The target is an AraC effector-binding domain-containing protein from Gammaproteobacteria.

Target sequence: MEVVEVKGFEIQGLILRTRNEIEMNPETANIPKHVEYVDSNLVIDYQSGARAYSVYCNYESDVNGYFDVLMGSNEVSSSNIELSSVSVVSGSYLKFESEGEFPTAVIAAWQSVWSYFGSPNCAHERAYTTDFEQYDSATKVSVYIALK

Starting nanobody, numbered sequentially along the chain: EVQLLESGGGEVQPGGSLRLSCAASGFTFKLYIMSWYRQAPGKQREWVSTIPPEGGTYYAESVKGRFTISRDNAKNTLYLQMSSLRAEDTAVYYCAAAQYAGGSFFYYYNEDNAYWGQGTLVTVKP

Computed backbone of the complex, before any changes:
């Protein structure tokens, strides 16, 4: 992991408002359905250099409150439905990289996030502005966590 | 080989307490979402409580304030402290372990991708 400076940019996609209490209950979880919804309605032209993103934003408080997740791209080729936009906030981020077969690599990146910020000796504090997953290739993902 | 072994079930009077345990092996315990489910005779299995690798604890409305989920990552063990037990809590209690990721390609949690224990019976006498 390393601290990086991110210049803000815009992501277009499909948005879901949820909270961990909803998602940790399998009878009410919405994120898995949202993934299917995105895959069915949104086309990304990776050949053009576009990348897939998941952006976590509009936090009510911290991980325990409501937040938005937007799943989309920096450049969407086509869409069956109207898209939302979100701006990734400029600032300092802690970058967690993982490489390997998905979903294992994505899971490993998030586990590193939770392990670090759950540590009693964590040197950083989360800003809860925007956090995002950047899919760098078919086998590489980077999770960016906004810092205060 | 993944194994989840529940223990601590038994008979108890209404208002009593029990502590369930689930011993885990065959996977990296600290990296998994751990959950308790229960199934009463003739009913569908229902979610009781979940504890992710990091963060808070989550409860079905019917058990909030009475049950406490916890985990000991050093011992690879999941716990459910049950108090103020009622007849309606009578069920076989199951331990479950699942992976998840926050991302456009994966479920946050999916019961169908979970490992399951064999269960431990809790009986609250009428």
């Amino acid at each position: 992991m390393e601290v990086v400076e991110v210049k803000g940019f815009e992501i277009q996609g499909l948005i879901l408002r949820t909270r961990n209490e909803i998602e940790m209950n399998p009878e009410t979880a919405n994120i898995p359905k949202h993934v299917e919804y995105v895959d069915s309605n949104l086309v990304i032209d990776y050949q053009s250099g576009a990348r897939a993103y998941s952006v976590y934003c509009n936090y009510e408080s911290d991980v325990n409150g409501y937040f938005d997740v937007l799943m989309g791209s920096n450049e969407v080729s086509s869409s069956n439905i109207e898209l939302s936009s979100v701006s990734v906030v400029s600032g300092s981020y802690l970058k967690f990289e993982s490489e390997g077969e998905f979903p294992t690599a994505v899971i490993a990146a998030w586990q590193s996030v939770w392990s670090y910020f759950g540590s009693p000796n964590c040197a950083h504090e989360r800003a809860y502005t925007t956090d995002f997953e950047q899919y760098d290739s078919a086998t590489k993902v980077s999770v960016y966590i906004a810092l205060k | 080989e993944v194994q989840l072994l529940e223990s601590g079930g038994g008979e108890v009077q209404p208002g009593g307490s029990l502590r369930l345990s689930c011993a885990a092996s065959g996977f990296t315990f600290k990296l998994y979402i751990m959950s308790w489910y229960r199934q009463a005779p003739g009913k569908q299995r229902e979610w009781v409580s979940t504890i992710p690798p990091e963060g808070g604890t989550y409860y079905a409305e019917s058990v909030k304030g009475r049950f406490t989920i916890s985990r000991d990552n050093a011992k690879n063990t999941l716990y459910l402290q049950m108090s103020s037990l009622r007849a309606e809590d009578t069920a076989v209690y199951y331990c479950a372990a699942a992976q998840y990721a926050g991302g456009s390609f994966f479920y946050y949690y999916n019961e169908d991708n979970a490992y399951w224990g064999q269960g431990t019976l809790v009986t609250v006498k009428p």

Nothing here was measured in a lab; both the structures and the effects on binding are computed predictions.

Given Y107→T in the binder's CDR3, the model expects binding that is essentially unaltered. The tyrosine only grazes target P32, and the threonine only grazes target Y56, while binder F106 picks up contacts with target E23 and F67. The ring seems to contribute little in this pose, and the starting design remains the running best.

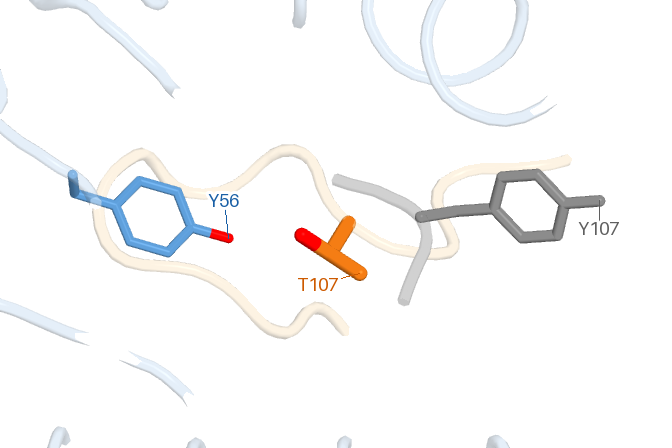
Y107→T near target Y56, with the old binder overlaid on the new pose, the old side chain gray, the new one orange and the target blue. Here and below, any dashes link polar atoms that lie close in one sampled model; a bond that most other predictions lack is treated as absent in the text.

Predicted affinity for the G103→P variant, also in CDR3, goes up. The glycine makes a backbone hydrogen bond to target Y56. With proline the pose shifts, the ring rests against target Y56 and W110, and binder F106 reaches target E23. Proline offers these aromatics a nonpolar surface and also stiffens the loop, either of which could outweigh the lost bond. The mutation is carried forward.

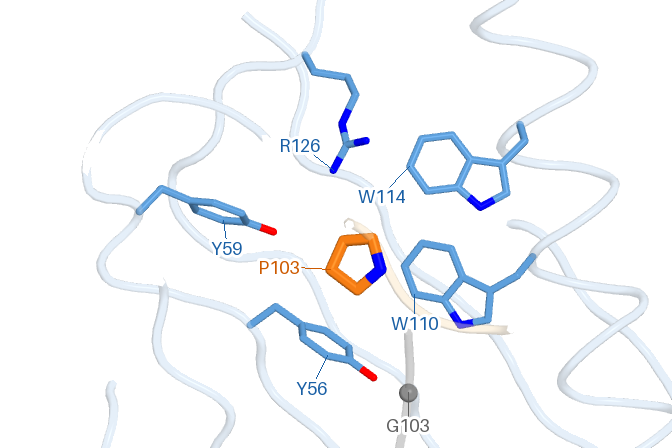
G103→P, with the old binder overlaid on the new pose, among target Y56, Y59, W110, W114 and R126.

For G55→Q in CDR2, the computed verdict on binding is neutral. The glycine sits at the fringe of the interface by target N64. Glutamine stretches toward target D62 and V63 as well, but engages none of the three firmly, which may be why so little changes. The running best keeps its glycine.

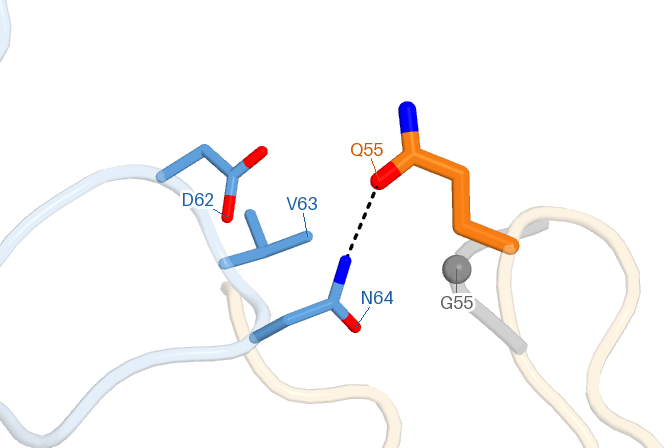
G55→Q beside target D62, V63 and N64.

Once Y100→E is in CDR3, affinity is predicted to be far lower. The tyrosine lies against target W114, whereas the glutamate variant cannot be placed reliably on the target, so there are no new contacts to read. One plausible cause is the cost of pulling a charged group out of water next to a tryptophan. The mutation is dropped.

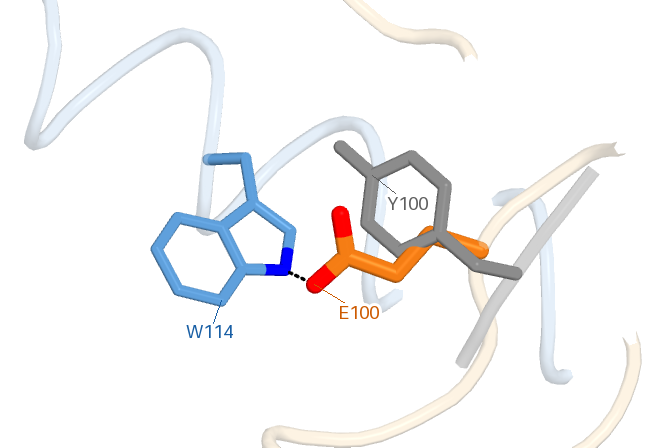
Y100→E with target W114.

Under A101→T, modelled affinity for the target holds steady. This CDR3 alanine touches I107 and W110 on a target helix, and threonine keeps both while adding target V106. There appears to be room for a slightly larger side chain but no reward for it, so alanine stays.

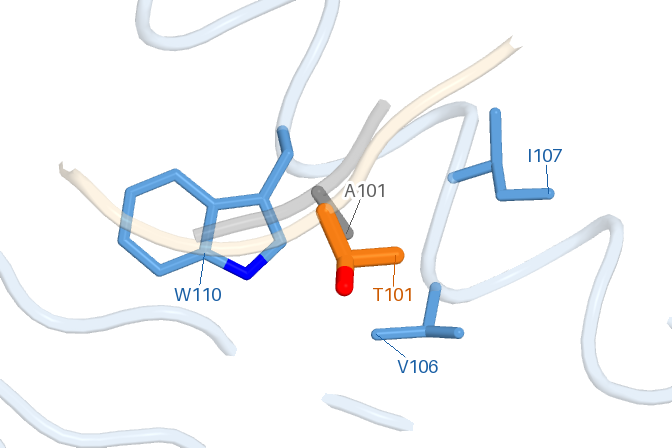
A101→T against target V106, I107 and W110.

Given T50→F in CDR2, expected binding is greatly diminished. The threonine just brushes target M24, and with phenylalanine no trustworthy pose emerges. An aromatic ring is often a good partner for methionine, but here it may simply be too large for the space. The running best is unchanged.

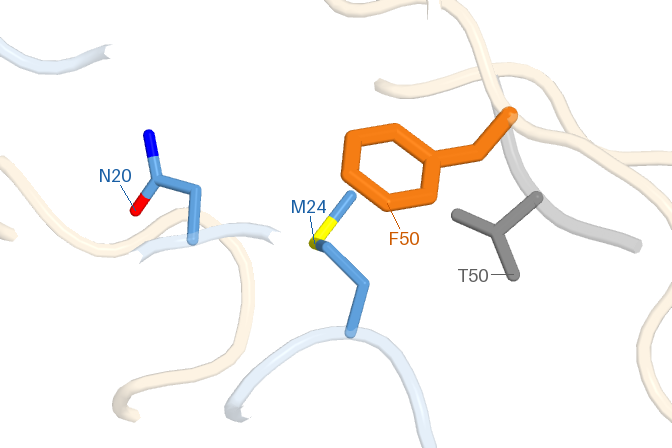
T50→F near target N20 and M24.

Predicted affinity for the Y100→A variant goes up sharply. Where the tyrosine presses on target W114, alanine only skims that residue and target I107. Meanwhile binder P53, in CDR2, comes to rest on the tryptophan, and binder F106 leaves target E23. The bulky ring may have been keeping its neighbors from seating well, and alanine removes it without introducing glutamate's charge. The running best now carries Y100→A/G103→P.

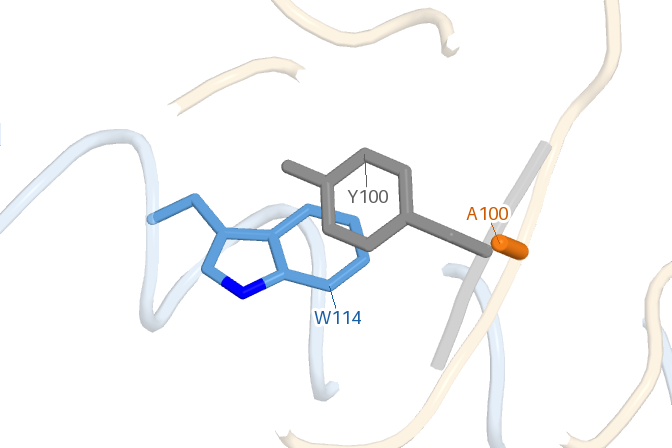
Y100→A with target W114.

Looking at Y58→T in CDR2, the predicted verdict is strongly unfavorable. The tyrosine spans target N20, E21 and M24 and hydrogen-bonds to target N64. The shorter threonine retains only E21 and M24. Binder T50 closes on target M24 and the backbone of binder G56 bonds to target N64, but these apparently cannot replace the tyrosine's reach. Y58 is retained.

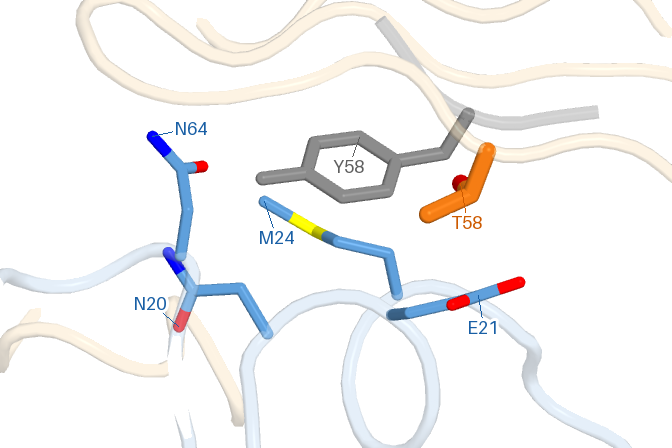
Y58→T among target N20, E21, M24 and N64.

With G102→D in the sequence, computed affinity is much lower. This CDR3 glycine lies in light contact with target Y56, W110, W114 and E133. Aspartate sits against W110 in a shifted pose, which brings the binder's framework residue Y37 onto target P26. A carboxylate probably fits poorly among aromatic rings and near another acid, and any side chain may crowd this spot. The variant is set aside.

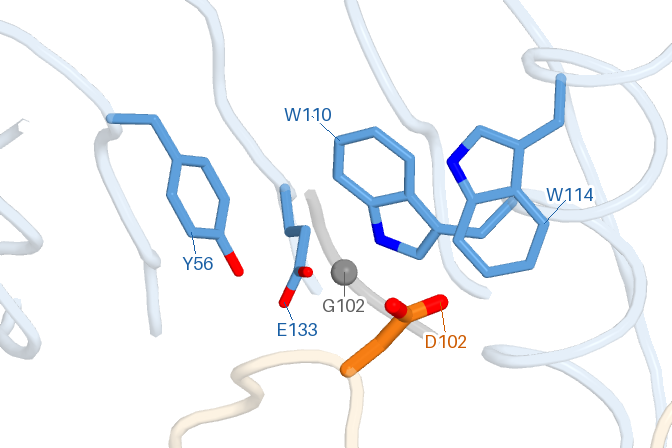
G102→D among target Y56, W110, W114 and E133.

Under G56→K in CDR2, predicted affinity goes down. Lysine turns a faint contact with target N64 into a hydrogen bond, and binder Y37 and F106 gain contacts too, but binder P53 comes off target W114. The contacts alone do not account for the decline; perhaps the loop depends on glycine's backbone freedom. The glycine stays.

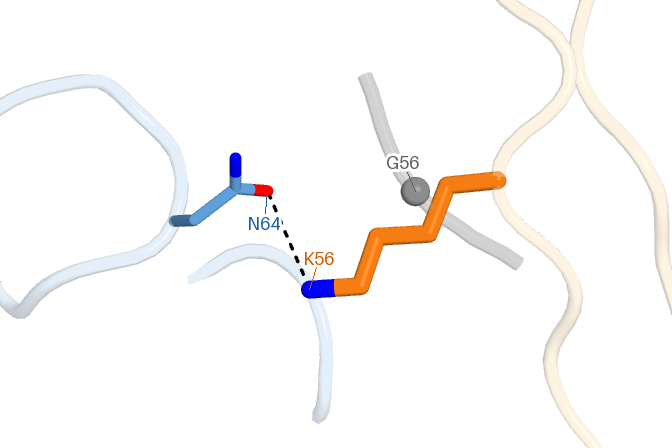
G56→K beside target N64.

Given G55→Y, one position earlier, the model expects diminished binding. In the running best this glycine has no consistent partner. Tyrosine leans on target V63, and binder S104 and F106 make new contacts, but binder P53 loses target W114 and binder F105 loses target M24. Since glutamine is tolerated here in an earlier background, the trouble may be the rigid, bulky ring more than the loss of glycine. The mutation is not kept.

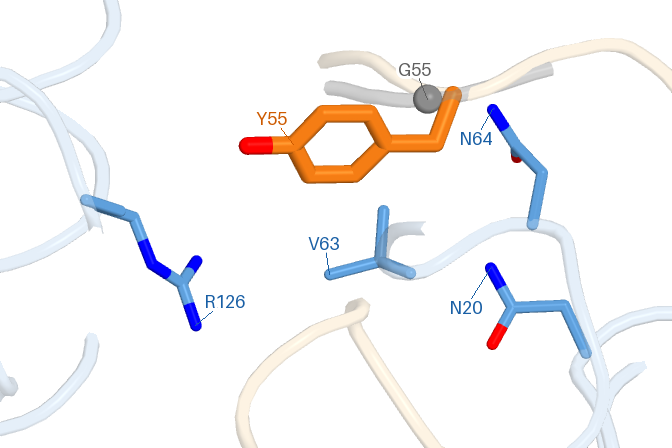
G55→Y with target N20, V63, N64 and R126.

Predicted affinity for the Y58→W variant falls steeply. Tryptophan covers target N20, E21 and M24 as tyrosine does, but lacks the hydrogen bond to target N64. Binder P53 and F105 also lose contacts, while F106 gains some. With both a smaller and a larger replacement faring badly, tyrosine's particular shape and hydroxyl seem to matter, and it remains in the running best.

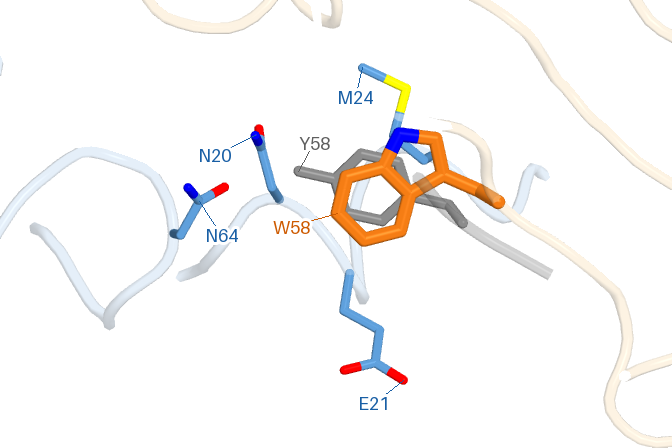
Y58→W among target N20, E21, M24 and N64.

For G102→M, the modelled binding verdict is heavily unfavorable. The local contacts look attractive: methionine nestles against target Y56 and W110, which glycine only skirts, and its backbone bonds to target W114. However, binder F105 loses its hold on that same W114. Taken with the aspartate result, this suggests that charge is not the whole story, and that the site needs glycine's small size or unusual backbone angles. G102 stays.

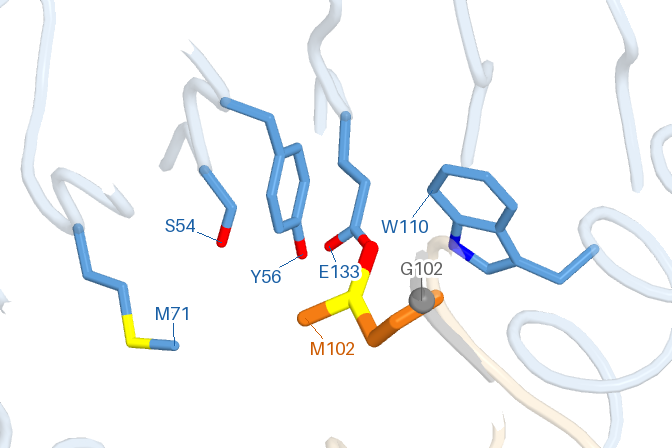
G102→M among target S54, Y56, M71, W110 and E133.

Once A100→V is in place, affinity is expected to be lower. Valine makes firmer contact with target W114 than alanine does, while binder F106 meets target Y56 and binder Y108 meets target I31. These gains do not explain the decline, but alanine outranks both valine and tyrosine, which points to a preference for very little bulk. The running best keeps alanine.

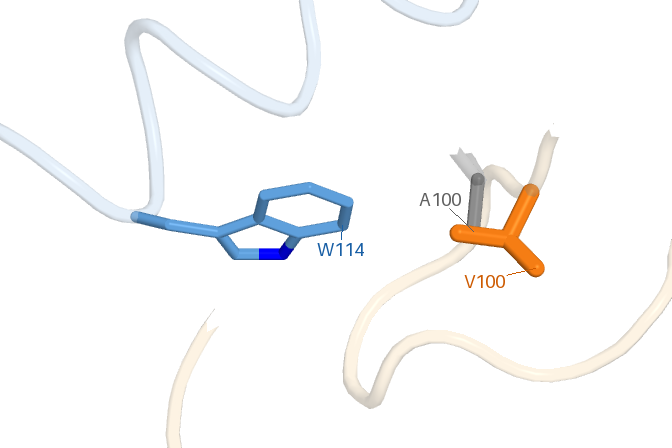
A100→V with target W114.

Under S104→F in CDR3, computed affinity for the target goes up. Serine contacts target E23. Phenylalanine, in a shifted pose, settles among target Y59, D62, V63 and F67, and its backbone hydrogen-bonds to target N20. Elsewhere, binder Y37, T50 and F106 gain contacts, while P53, A101 and F105 give some up. The likely benefit is that the ring covers a largely aromatic and nonpolar patch beyond serine's reach. This variant becomes the running best.

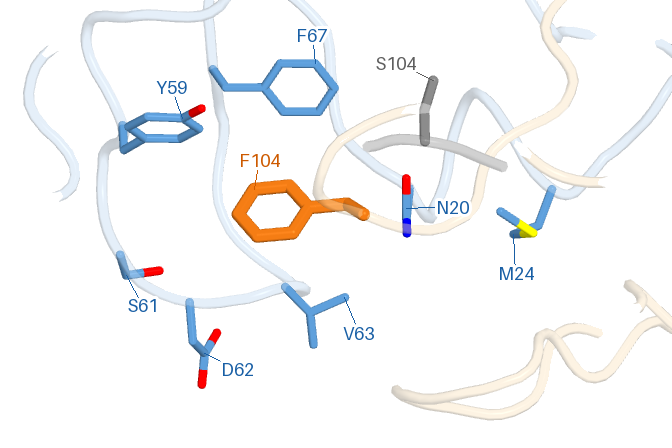
S104→F with target N20, M24, Y59, D62, V63 and F67.

Given F105→G at the next position, the model expects binding to stay about the same. The phenylalanine rests on target W114, whereas glycine scarcely reaches that residue or target M24. Binder P53 and E54 move onto the tryptophan and binder F104 adds target Y128, which may make up for the missing ring. The mutation is not carried forward.

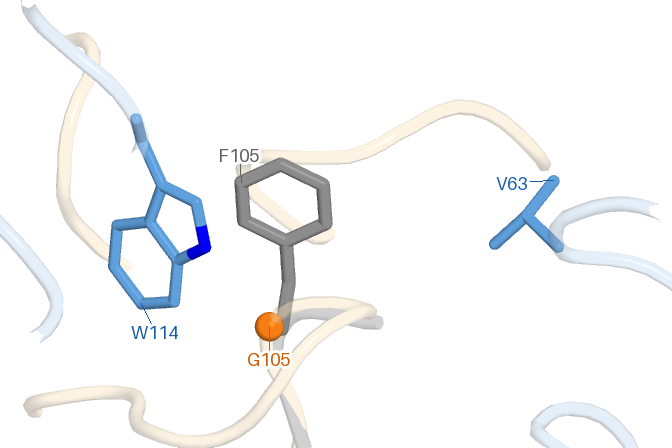
F105→G near target V63 and W114.

The best design overall is Y100→A/G103→P/S104→F, which ranks far above the start in predicted binding and has a confidently modelled interface.

Final sequence: EVQLLESGGGEVQPGGSLRLSCAASGFTFKLYIMSWYRQAPGKQREWVSTIPPEGGTYYAESVKGRFTISRDNAKNTLYLQMSSLRAEDTAVYYCAAAQAAGPFFFYYYNEDNAYWGQGTLVTVKP

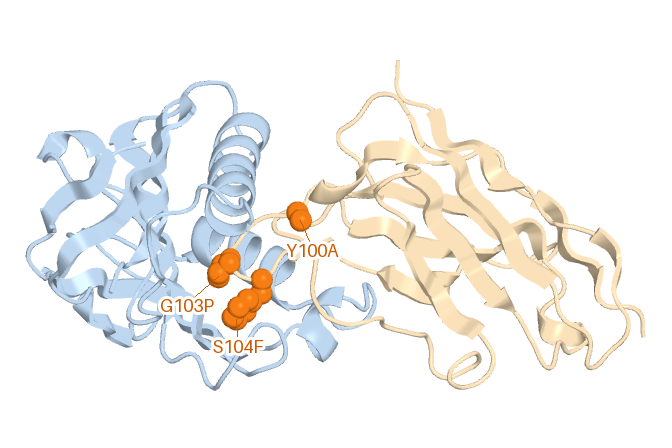
The whole final complex, with the target pale blue, the binder pale orange and the side chains of Y100→A/G103→P/S104→F as orange spheres.

Against this target, the predictions favor a CDR3 that stays compact as it passes target W110 and W114, then presents rings to the aromatic surface beyond. In the binder, that means alanine at 100, a small residue such as alanine or threonine at 101, and glycine at 102. Proline at 103 suits target Y56 and W110, and phenylalanine at 104 suits the patch around target Y59, V63 and F67. In CDR2, the predictions favor tyrosine at 58, across target N20, E21 and M24, and a modest side chain such as threonine at 50.

Other binder residues support the modelled interface but are untested by mutation. Framework Y37 and W47 meet target P26, F106 lies against target I31, Y56 and F67, Y108 hydrogen-bonds to target S54, E133 and Y135, and N110 bonds to target E36. Binder positions 105 and 107 can lose their rings at little predicted cost, at least in the backgrounds tried.

The predictions argue against acids or extra bulk at binder positions 100 and 102, aromatic rings at 50 and 55, lysine at 56 and replacing Y58. Added contacts are an unreliable guide here: extra size pays off at 104, where a matching patch is within reach, while at 100 and 102 the smallest residue tried does best.